Engineer: The target is a TfoX/Sxy family protein from Luteimonas: MRTNDNEFLRFVFEQLSALPDLSAADFFGGTGIKAGTAMFAMIMDGTLYFATDEASRQEYVAFGSRRFSYRTKSRLVETKFFEVPAEVLDDRERLAEFAKCAIAVVQATSHARTRGRRKQEG

The starting minibinder is: QRRLSDREFERAAEKALRSLASRPPGGDDGPPDSFWRELRRNPDDIREFAYQFFDDATLESFAQQ

A model of the two together, with the target as the first chain:
């Protein structure tokens, strides 16, 4: 991890200080941020992204945030992770609200893996 | 296609994740990627994470040829 990435990670954790039980781990050339076992956020290429579902994504799009995506040999890969708007990142209260929603999205997806049930994604 | 697709799905998802960093699997000298190492212990965890991480259109492409 480069020095600038460490500094940004520390800043992100300071901004998320209202949330309990956060940890970070290496994630394919970037950093994954977990609440418990749920990776709800990541830092890739110096940018913070949060997990979204169809409902929560609308607000990110309204801010002009971009989806994290990348090209492989076989396809364009698109993810459910969207860039956290700079004005949200700088506002701890708003950031905590966005983060809590992202955690809920990931947790609901884990529960939805049970094949015999349909669940609304949170 | 869908029966064969489950195994192809996991392989496609793993390959897509690996391409993020263009890095080999945990090697002799590199620091371990603890998130990836834990995920690889259980194939169900790879699938679960893929559903959390990839957009629906990308997931659909993994399930198809």
């Amino acid at each position: 991890m480069r020095t600038n990435d460490n500094e940004f990670l520390r800043f992100v954790f300071e901004q998320l200080s209202a949330l309990p039980d956060l940890s970070a781990a290496d994630f394919f050339g970037g950093t994954g941020i977990k609440a418990g076992t749920a990776m709800f956020a990541m830092i890739m290429d110096g940018t913070l992204y949060f997990a979204t579902d169809e409902a929560s994504r609308q607000e990110y799009v309204a801010f002009g945030s971009r989806r994290f995506s990348y090209r492989t040999k076989s396809r364009l890969v698109e993810t459910k992770f969207f860039e956290v708007p700079a004005e949200v990142l700088d506002d701890r209260e708003r950031l905590a609200e966005f983060a809590k929603c992202a955690i809920a999205v990931v947790q609901a997806t884990s529960h939805a893996r049970t094949r015999g049930r349909r669940k609304q994604e949170g | 296609q869908r029966r064969l697709s489950d195994r192809e799905f996991e392989r496609a998802a793993e390959k897509a994740l690996r391409s993020l960093a263009s890095r080999p699997p945990g090697g002799d000298d590199g620091p371990p990627d603890s998130f990836w190492r834990e995920l690889r212990r259980n194939p169900d965890d790879i699938r679960e994470f893929a559903y959390q991480f990839f957009d629906d259109a990308t997931l659909e492409s993994f399930a198809q040829q």

Analyst: All structures and binding outcomes here are computer predictions, not measurements.

Engineer: Binder S61, in helix 4, hydrogen-bonds to target R75 through both backbone and side chain. Would S61E count as an affinity-maturing change?

Analyst: No, predicted affinity stays flat, so the starting design stays. Glutamate keeps only the backbone bond, suggesting that the serine hydroxyl contributes little.

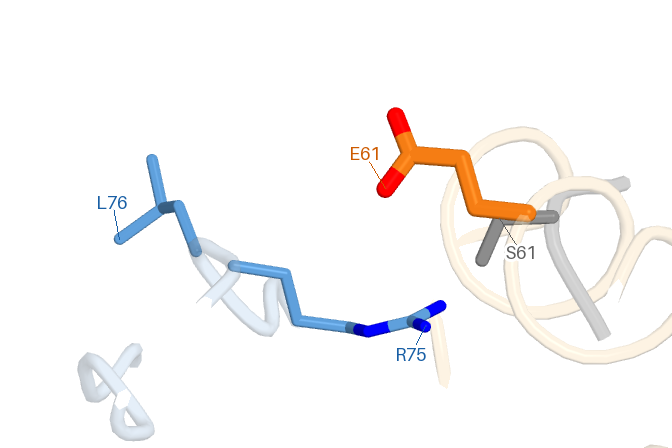
S61E beside target R75 and L76, with the old side chain gray, the new one orange and target residues blue. The close-ups each come from a single predicted structure, whose polar contacts are dashed; the text counts only contacts that most of the models share.

Engineer: A16L comes with S61Q. The backbone of binder A16 bonds to target Y70, and S61 bonds to target R75. True or false: this variant and the start bind about equally?

Analyst: False; it is predicted to bind far worse, with no reliable placement on the target. Since position 61 accepts glutamate, crowding by leucine in helix 1 seems the likelier cause, though neither change is isolated.

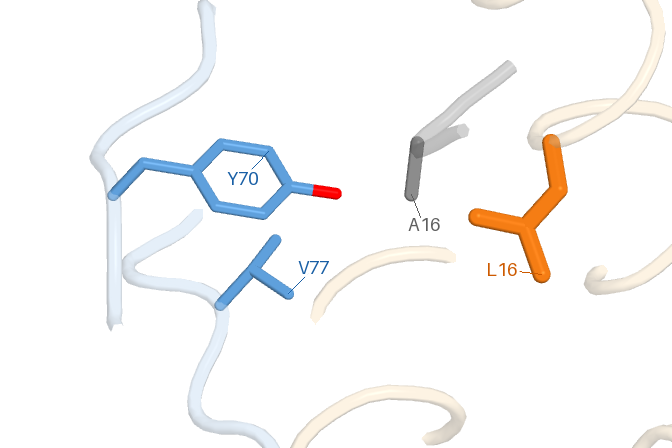
A16L laid onto the earlier design's pose, near target Y70 and V77.

Engineer: Binder F53, in helix 3, nestles among target F27, M39, M42, T79 and F81 and pairs backbones with K80. Would you expect F53Y to help engagement?

Analyst: No, it is predicted to hinder engagement severely. Tyrosine keeps the backbone bond but loses target M42 and T79. This largely nonpolar pocket probably accommodates a hydroxyl poorly.

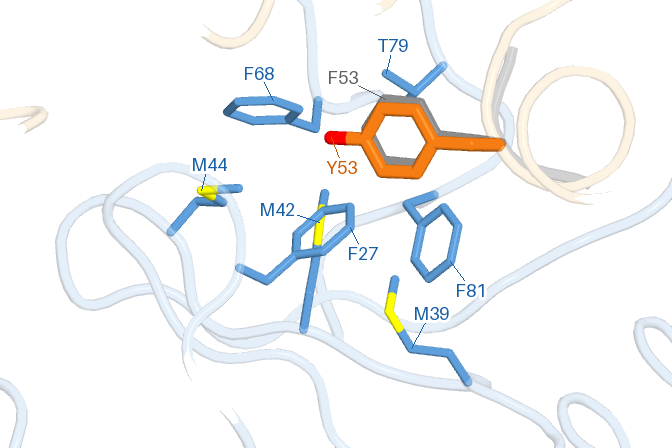
F53Y among target F27, M39, M42, T79 and F81.

Engineer: Binder A16 has its backbone bond to target Y70, and D56, in helix 4, forms a salt bridge with target K80. With A16N and D56H, would the binder hold on more firmly?

Analyst: No, less firmly, by prediction. Asparagine preserves the backbone bond, while histidine finds no lasting partner. The lost charge pair is a plausible cause, but added bulk at 16 may contribute.

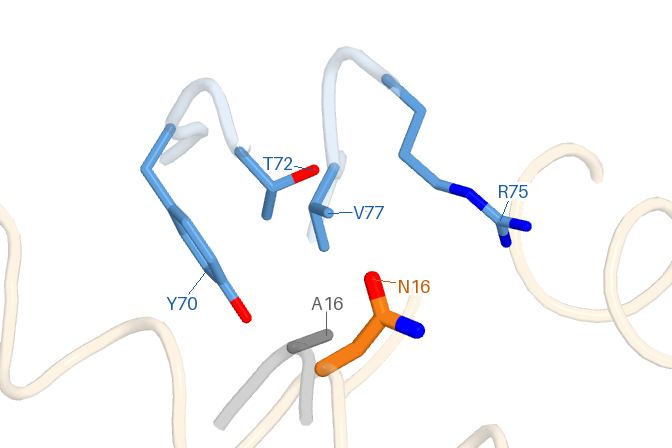
A16N near target Y70, T72, R75 and V77.

Engineer: Take E48L, Q52L, F53Y and L59F. Binder E48 bonds to target S110 and R113, Q52 meets target V106, T109 and S110, F53 fills its pocket, and L59 grazes target K80. Is the set neutral for binding?

Analyst: No, it is predicted to be very detrimental, and no dependable complex emerges. F53Y is damaging enough alone to account for this, so the other changes cannot be judged.

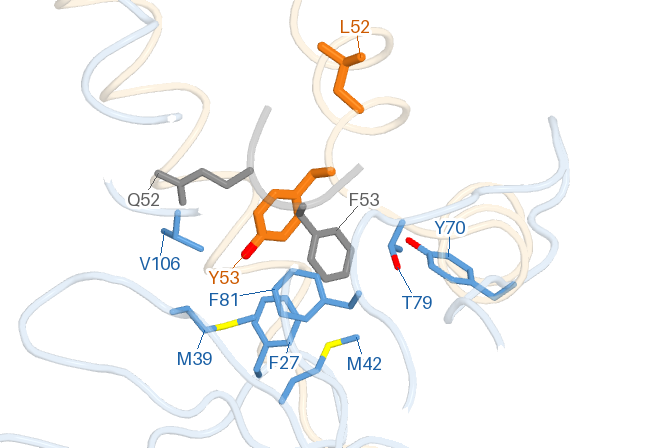
F53Y and Q52L laid onto the earlier design's pose, near target F27, M39, F81 and V106.

Engineer: In helix 3, binder Y51 bonds through its backbone to target K80, while Q52 lies against target V106 and T109 and bonds to S110. Would Y51R with Q52Y mature affinity?

Analyst: Yes, predicted affinity improves, making this the best design so far. R51 keeps the backbone bond. Y52 retains target V106 and T109 and trades the S110 bond for contact with F81. Aromatic packing may help, but the changes come together, and contacts also shift in helices 1 and 4.

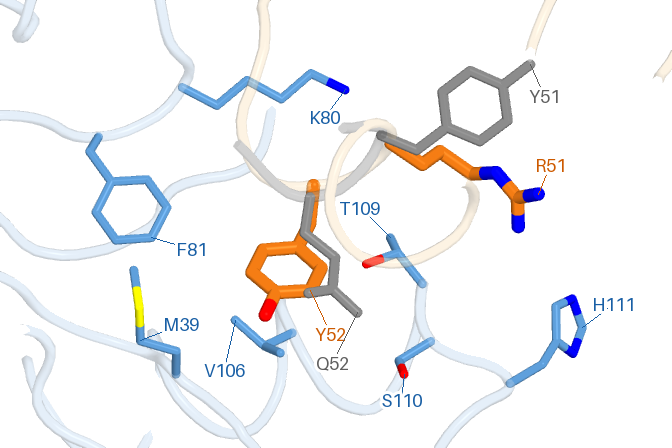
Q52Y and Y51R near target K80, F81, V106, T109 and S110.

Engineer: On that design come F35N, E48R, Y52E and S61E. Binder F35 touches target F27 and F28, E48 skims target S110 and R113, Y52 has the packing just described, and S61 bonds to target R75. True or false: binding stays about equal?

Analyst: True, as modelled, and the changes are not kept. N35 retains only target F28, while R48 and E61 make marginal contact. E52 loses target F81 but bonds to S110, which may compensate. In this combination, a ring at 52 appears dispensable.

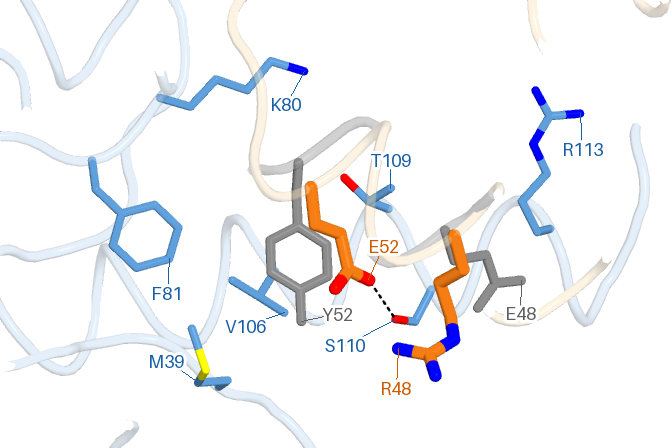
Y52E and E48R near target F81, V106, T109, S110 and R113.

Engineer: Binder L17, in helix 1, rests on target F28, and F49, in helix 3, on target F27 and M39. Should L17Q with F49V help engagement?

Analyst: No, predicted engagement suffers greatly, and the binding mode is uncertain. One change adds polarity and the other removes bulk, so either could weaken the cover over the target's adjacent phenylalanines.

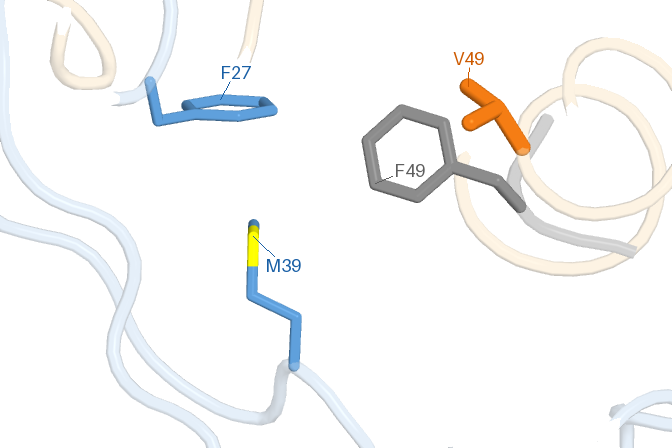
F49V laid onto the earlier design's pose, beside target F27 and M39.

Engineer: Binder S19 now hydrogen-bonds to target Y70, and F53 sits among target F27, M42, T79 and F81. Would S19F with F53R give a firmer hold?

Analyst: No, a far weaker one is predicted, without a trustworthy bound structure. Burying a charge in a pocket that disfavors even tyrosine is probably costly, although S19F may share the blame.

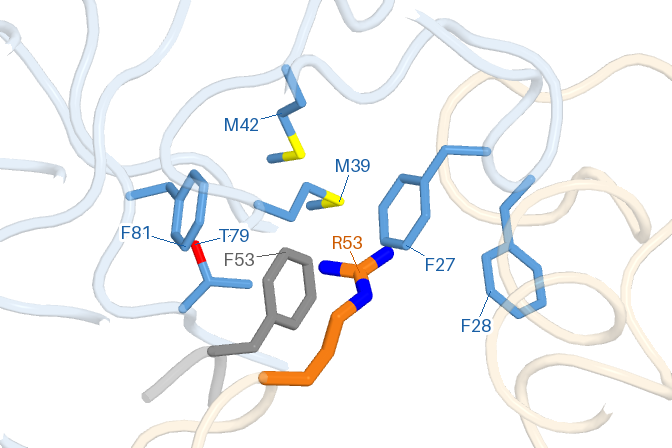
F53R laid onto the earlier design's pose, among target F27, M42, T79 and F81.

Engineer: Binder R23, in helix 1, forms a salt bridge with target D45 and leans on F68 and Y70. Binder F62, in helix 4, contacts target R75 and V77. Is R23M with F62A neutral?

Analyst: No, it is strongly detrimental in the prediction, which settles on no clear arrangement. Methionine cannot form the salt bridge and alanine lacks the ring, so both patches may suffer.

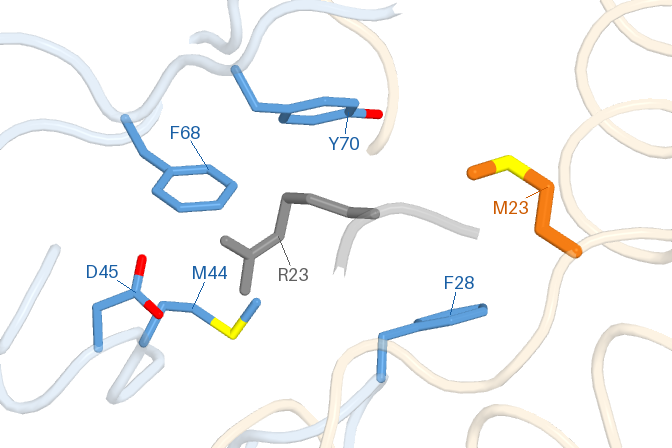
R23M laid onto the earlier design's pose, near target D45, F68 and Y70.

Engineer: Would R23H alone, replacing that same partner of target D45, F68 and Y70, mature affinity?

Analyst: No, it erodes predicted affinity. Histidine only brushes target Y70 and R71. Shorter and mostly uncharged, it probably cannot stand in for arginine's reach toward D45.

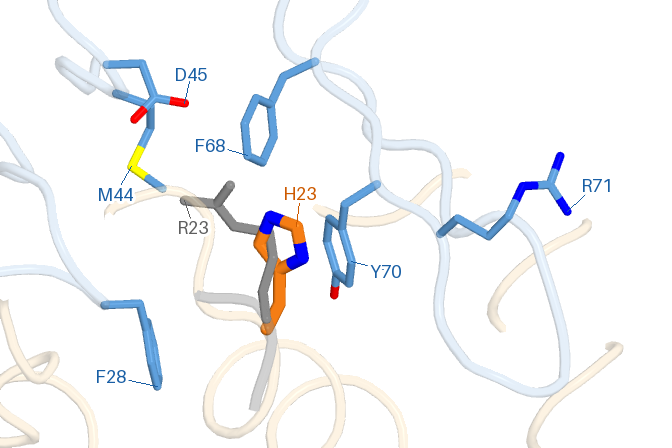
R23H near target D45, F68, Y70 and R71.

Engineer: This step combines S19A, L20A, D28E and S61A. Binder S19 bonds to target Y70, L20 lies against target F27, F28 and Y70, loop residue D28 has no stable contact, and S61 bonds to target R75. Would you expect these to help?

Analyst: No, they are expected to hinder binding badly. A19 trades its bond for contact with target T72, A20 loses target F27, E28 remains unengaged, and A61 scarcely reaches target R75. Losing leucine's nonpolar bulk is a likely cause, though it is not isolated.

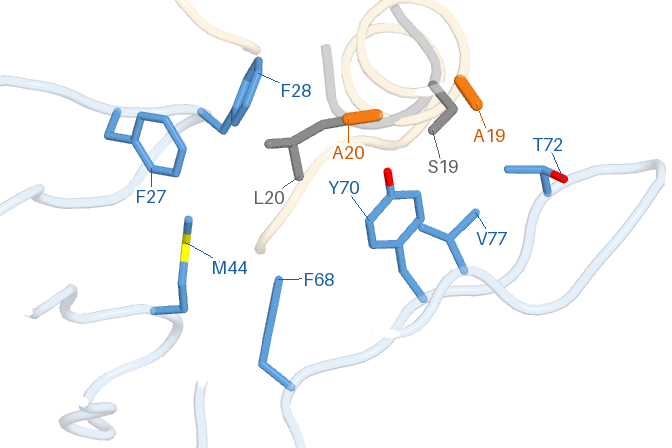
L20A and S19A near target F27, F28, Y70 and T72.

Engineer: Consider R23H, P24R, W36A and D55A. Binder R23 meets target D45, F68 and Y70, while P24 and W36 currently lack steady partners. Binder loop residue D55 forms a salt bridge with target R67 and pairs backbones with E78, close to its negative charge. Would the hold be firmer?

Analyst: Yes, firmer by prediction, and this becomes the best design so far. H23 contacts target Y70, A36 meets target F28, and R24 just reaches that ring. A55 loses the salt bridge but keeps the backbone pairing, probably relieving repulsion from target E78. Since R23H alone hurts, the others apparently outweigh or alter its effect, but none can be credited individually.

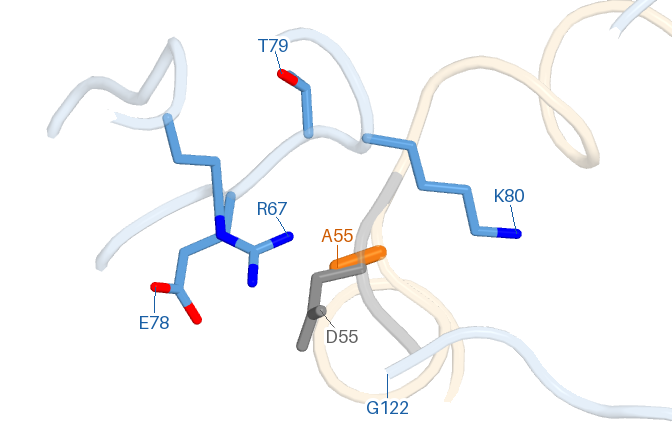
D55A near target R67, E78, T79 and K80.

Engineer: To that design we add A21G, G30R, F35W and D44Y. Binder A21 touches target F28, and F35, in helix 2, covers target F27, K34 and M39. Binder G30 and D44 graze target R2 and R113, respectively. Is this neutral?

Analyst: No, it is predicted to be detrimental. G21 nearly loses target F28, R30 has no lasting contact, W35 keeps the same partners, and Y44 skims target S110. Glycine may cost both packing and helix stability, but the cause is unresolved.

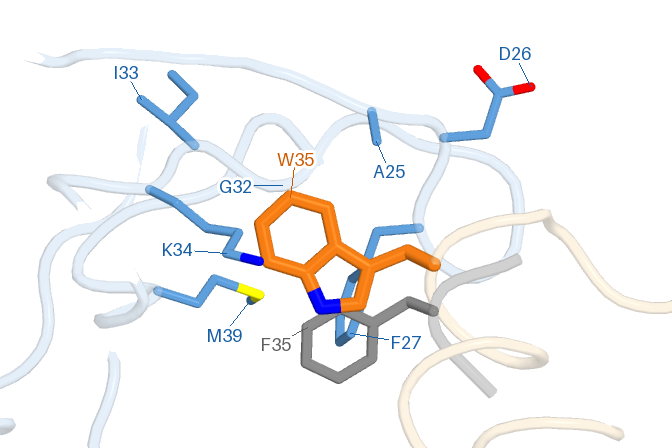
F35W beside target F27, K34 and M39.

Engineer: Binder L17 lies against target F28. Would L17V be affinity-maturing?

Analyst: No, computed affinity falls. Valine hardly reaches the ring, suggesting that this position needs length as well as a nonpolar side chain.

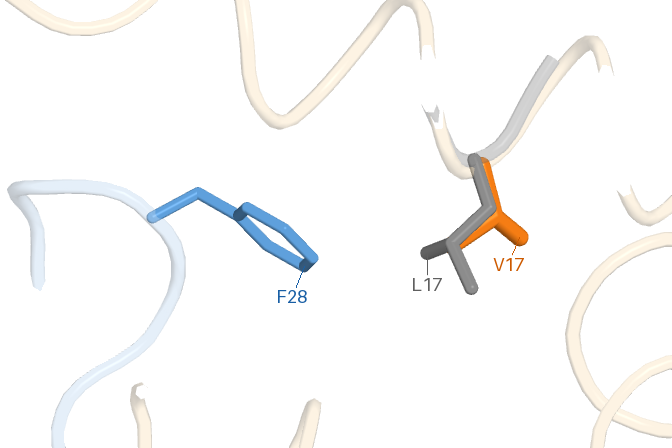
L17V beside target F28.

Engineer: Binder A36, in helix 2, also touches target F28. True or false: A36E binds about as well as the best design so far?

Analyst: False; it is predicted to bind better, and is carried forward. Glutamate rests on the same target ring and gains no new partner, so the contacts do not explain the improvement.

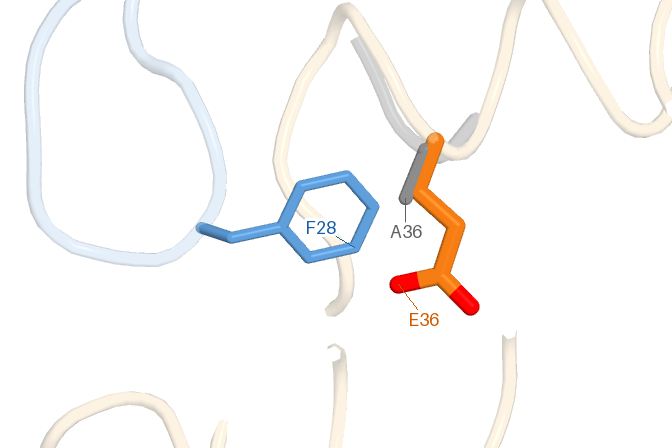
A36E beside target F28.

Engineer: Binder loop residue R24 now lies along target F28. Should R24K help engagement?

Analyst: No, modelled engagement seems unaffected, so arginine stays. Lysine keeps the contact, probably because either long, positive side chain can lie against an aromatic ring.

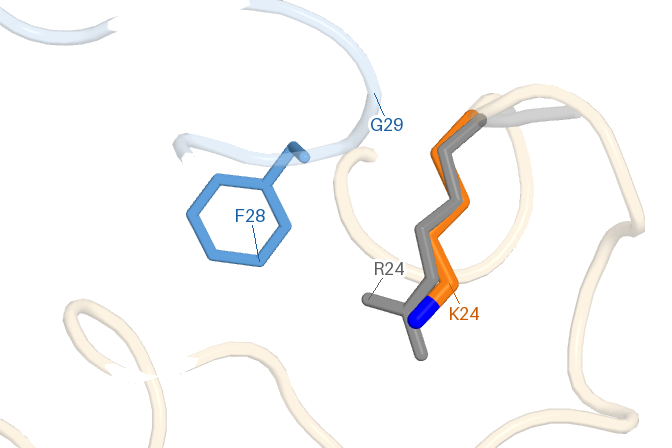
R24K near target F28 and G29.

Engineer: Binder R51 bonds through its backbone to target K80 and touches T109. Binder S61 bonds to target R75 through backbone and side chain. Would R51N with S61G tighten the hold?

Analyst: No, the predicted hold is about as firm as before, and neither is kept. Both backbone bonds survive, and N51 still touches target T109. Reliance on the backbone may explain the tolerance.

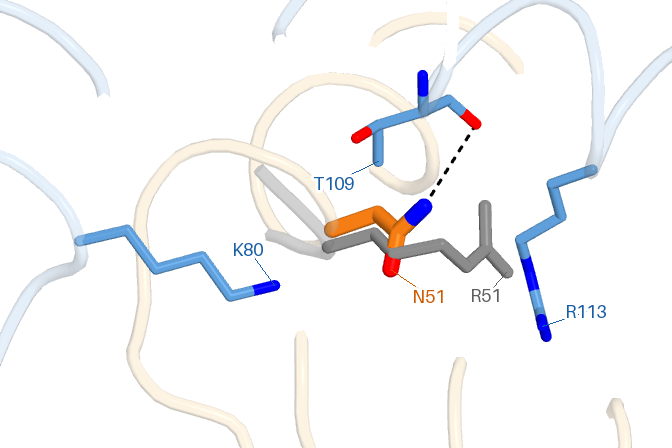
R51N near target K80, T109 and R113.

Engineer: Binder E48, in helix 3, touches and hydrogen-bonds to target S110. Is E48Y neutral?

Analyst: Yes, neutral by prediction, so glutamate stays. Tyrosine spreads over target V106, T109 and S110 and bonds to the V106 backbone. That may merely offset the lost S110 bond; broader contact need not improve a design.

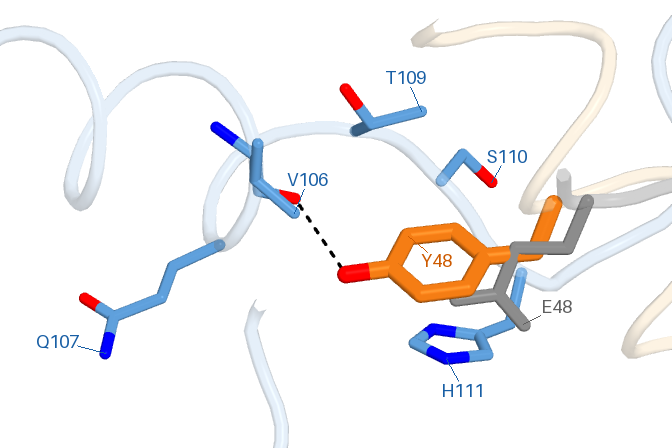
E48Y near target V106, T109 and S110.

Engineer: Which design is best overall?

Analyst: The one carrying R23H, P24R, W36E, Y51R, Q52Y and D55A. It is predicted to bind far better than the start, with a confidently modelled interface: QRRLSDREFERAAEKALRSLASHRPGGDDGPPDSFERELRRNPDDIREFARYFFADATLESFAQQ

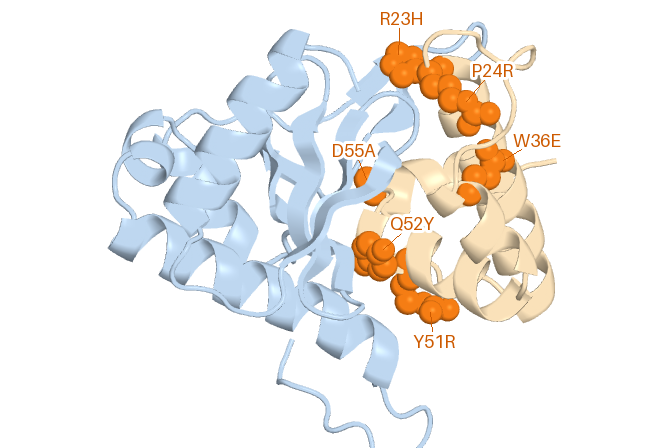
The final complex, with the target pale blue, the binder pale orange and side chains that differ from the start as orange spheres.

Engineer: What does this target want from a binder?

Analyst: The predictions favor phenylalanine at binder position 53, in the pocket of target F27, M42, F68, T79 and F81, and leucine at 17 against target F28. Combined changes also suggest keeping binder L20, A21 and F49 over the target's F27 and F28, and binder F62 against target R75 and V77.

They favor backbone bonds from binder 51, 53 and 55 to target K80 and E78, probably with an acid at 56 for target K80 and an uncharged residue at 55 beside target E78. Binder Y52 suits the patch of target F81, V106 and T109 without appearing essential, and glutamate beats alanine at 36 for unclear reasons. Binder positions 24, 48, 51 and 61 allow some variety.

The predictions argue against a hydroxyl at 53 or a shorter side chain at 17 and, less certainly, against charge at 53, bulk at 16 or trimming the other nonpolar contacts. Giving up binder R23's salt bridge to target D45 is disfavored unless other changes compensate.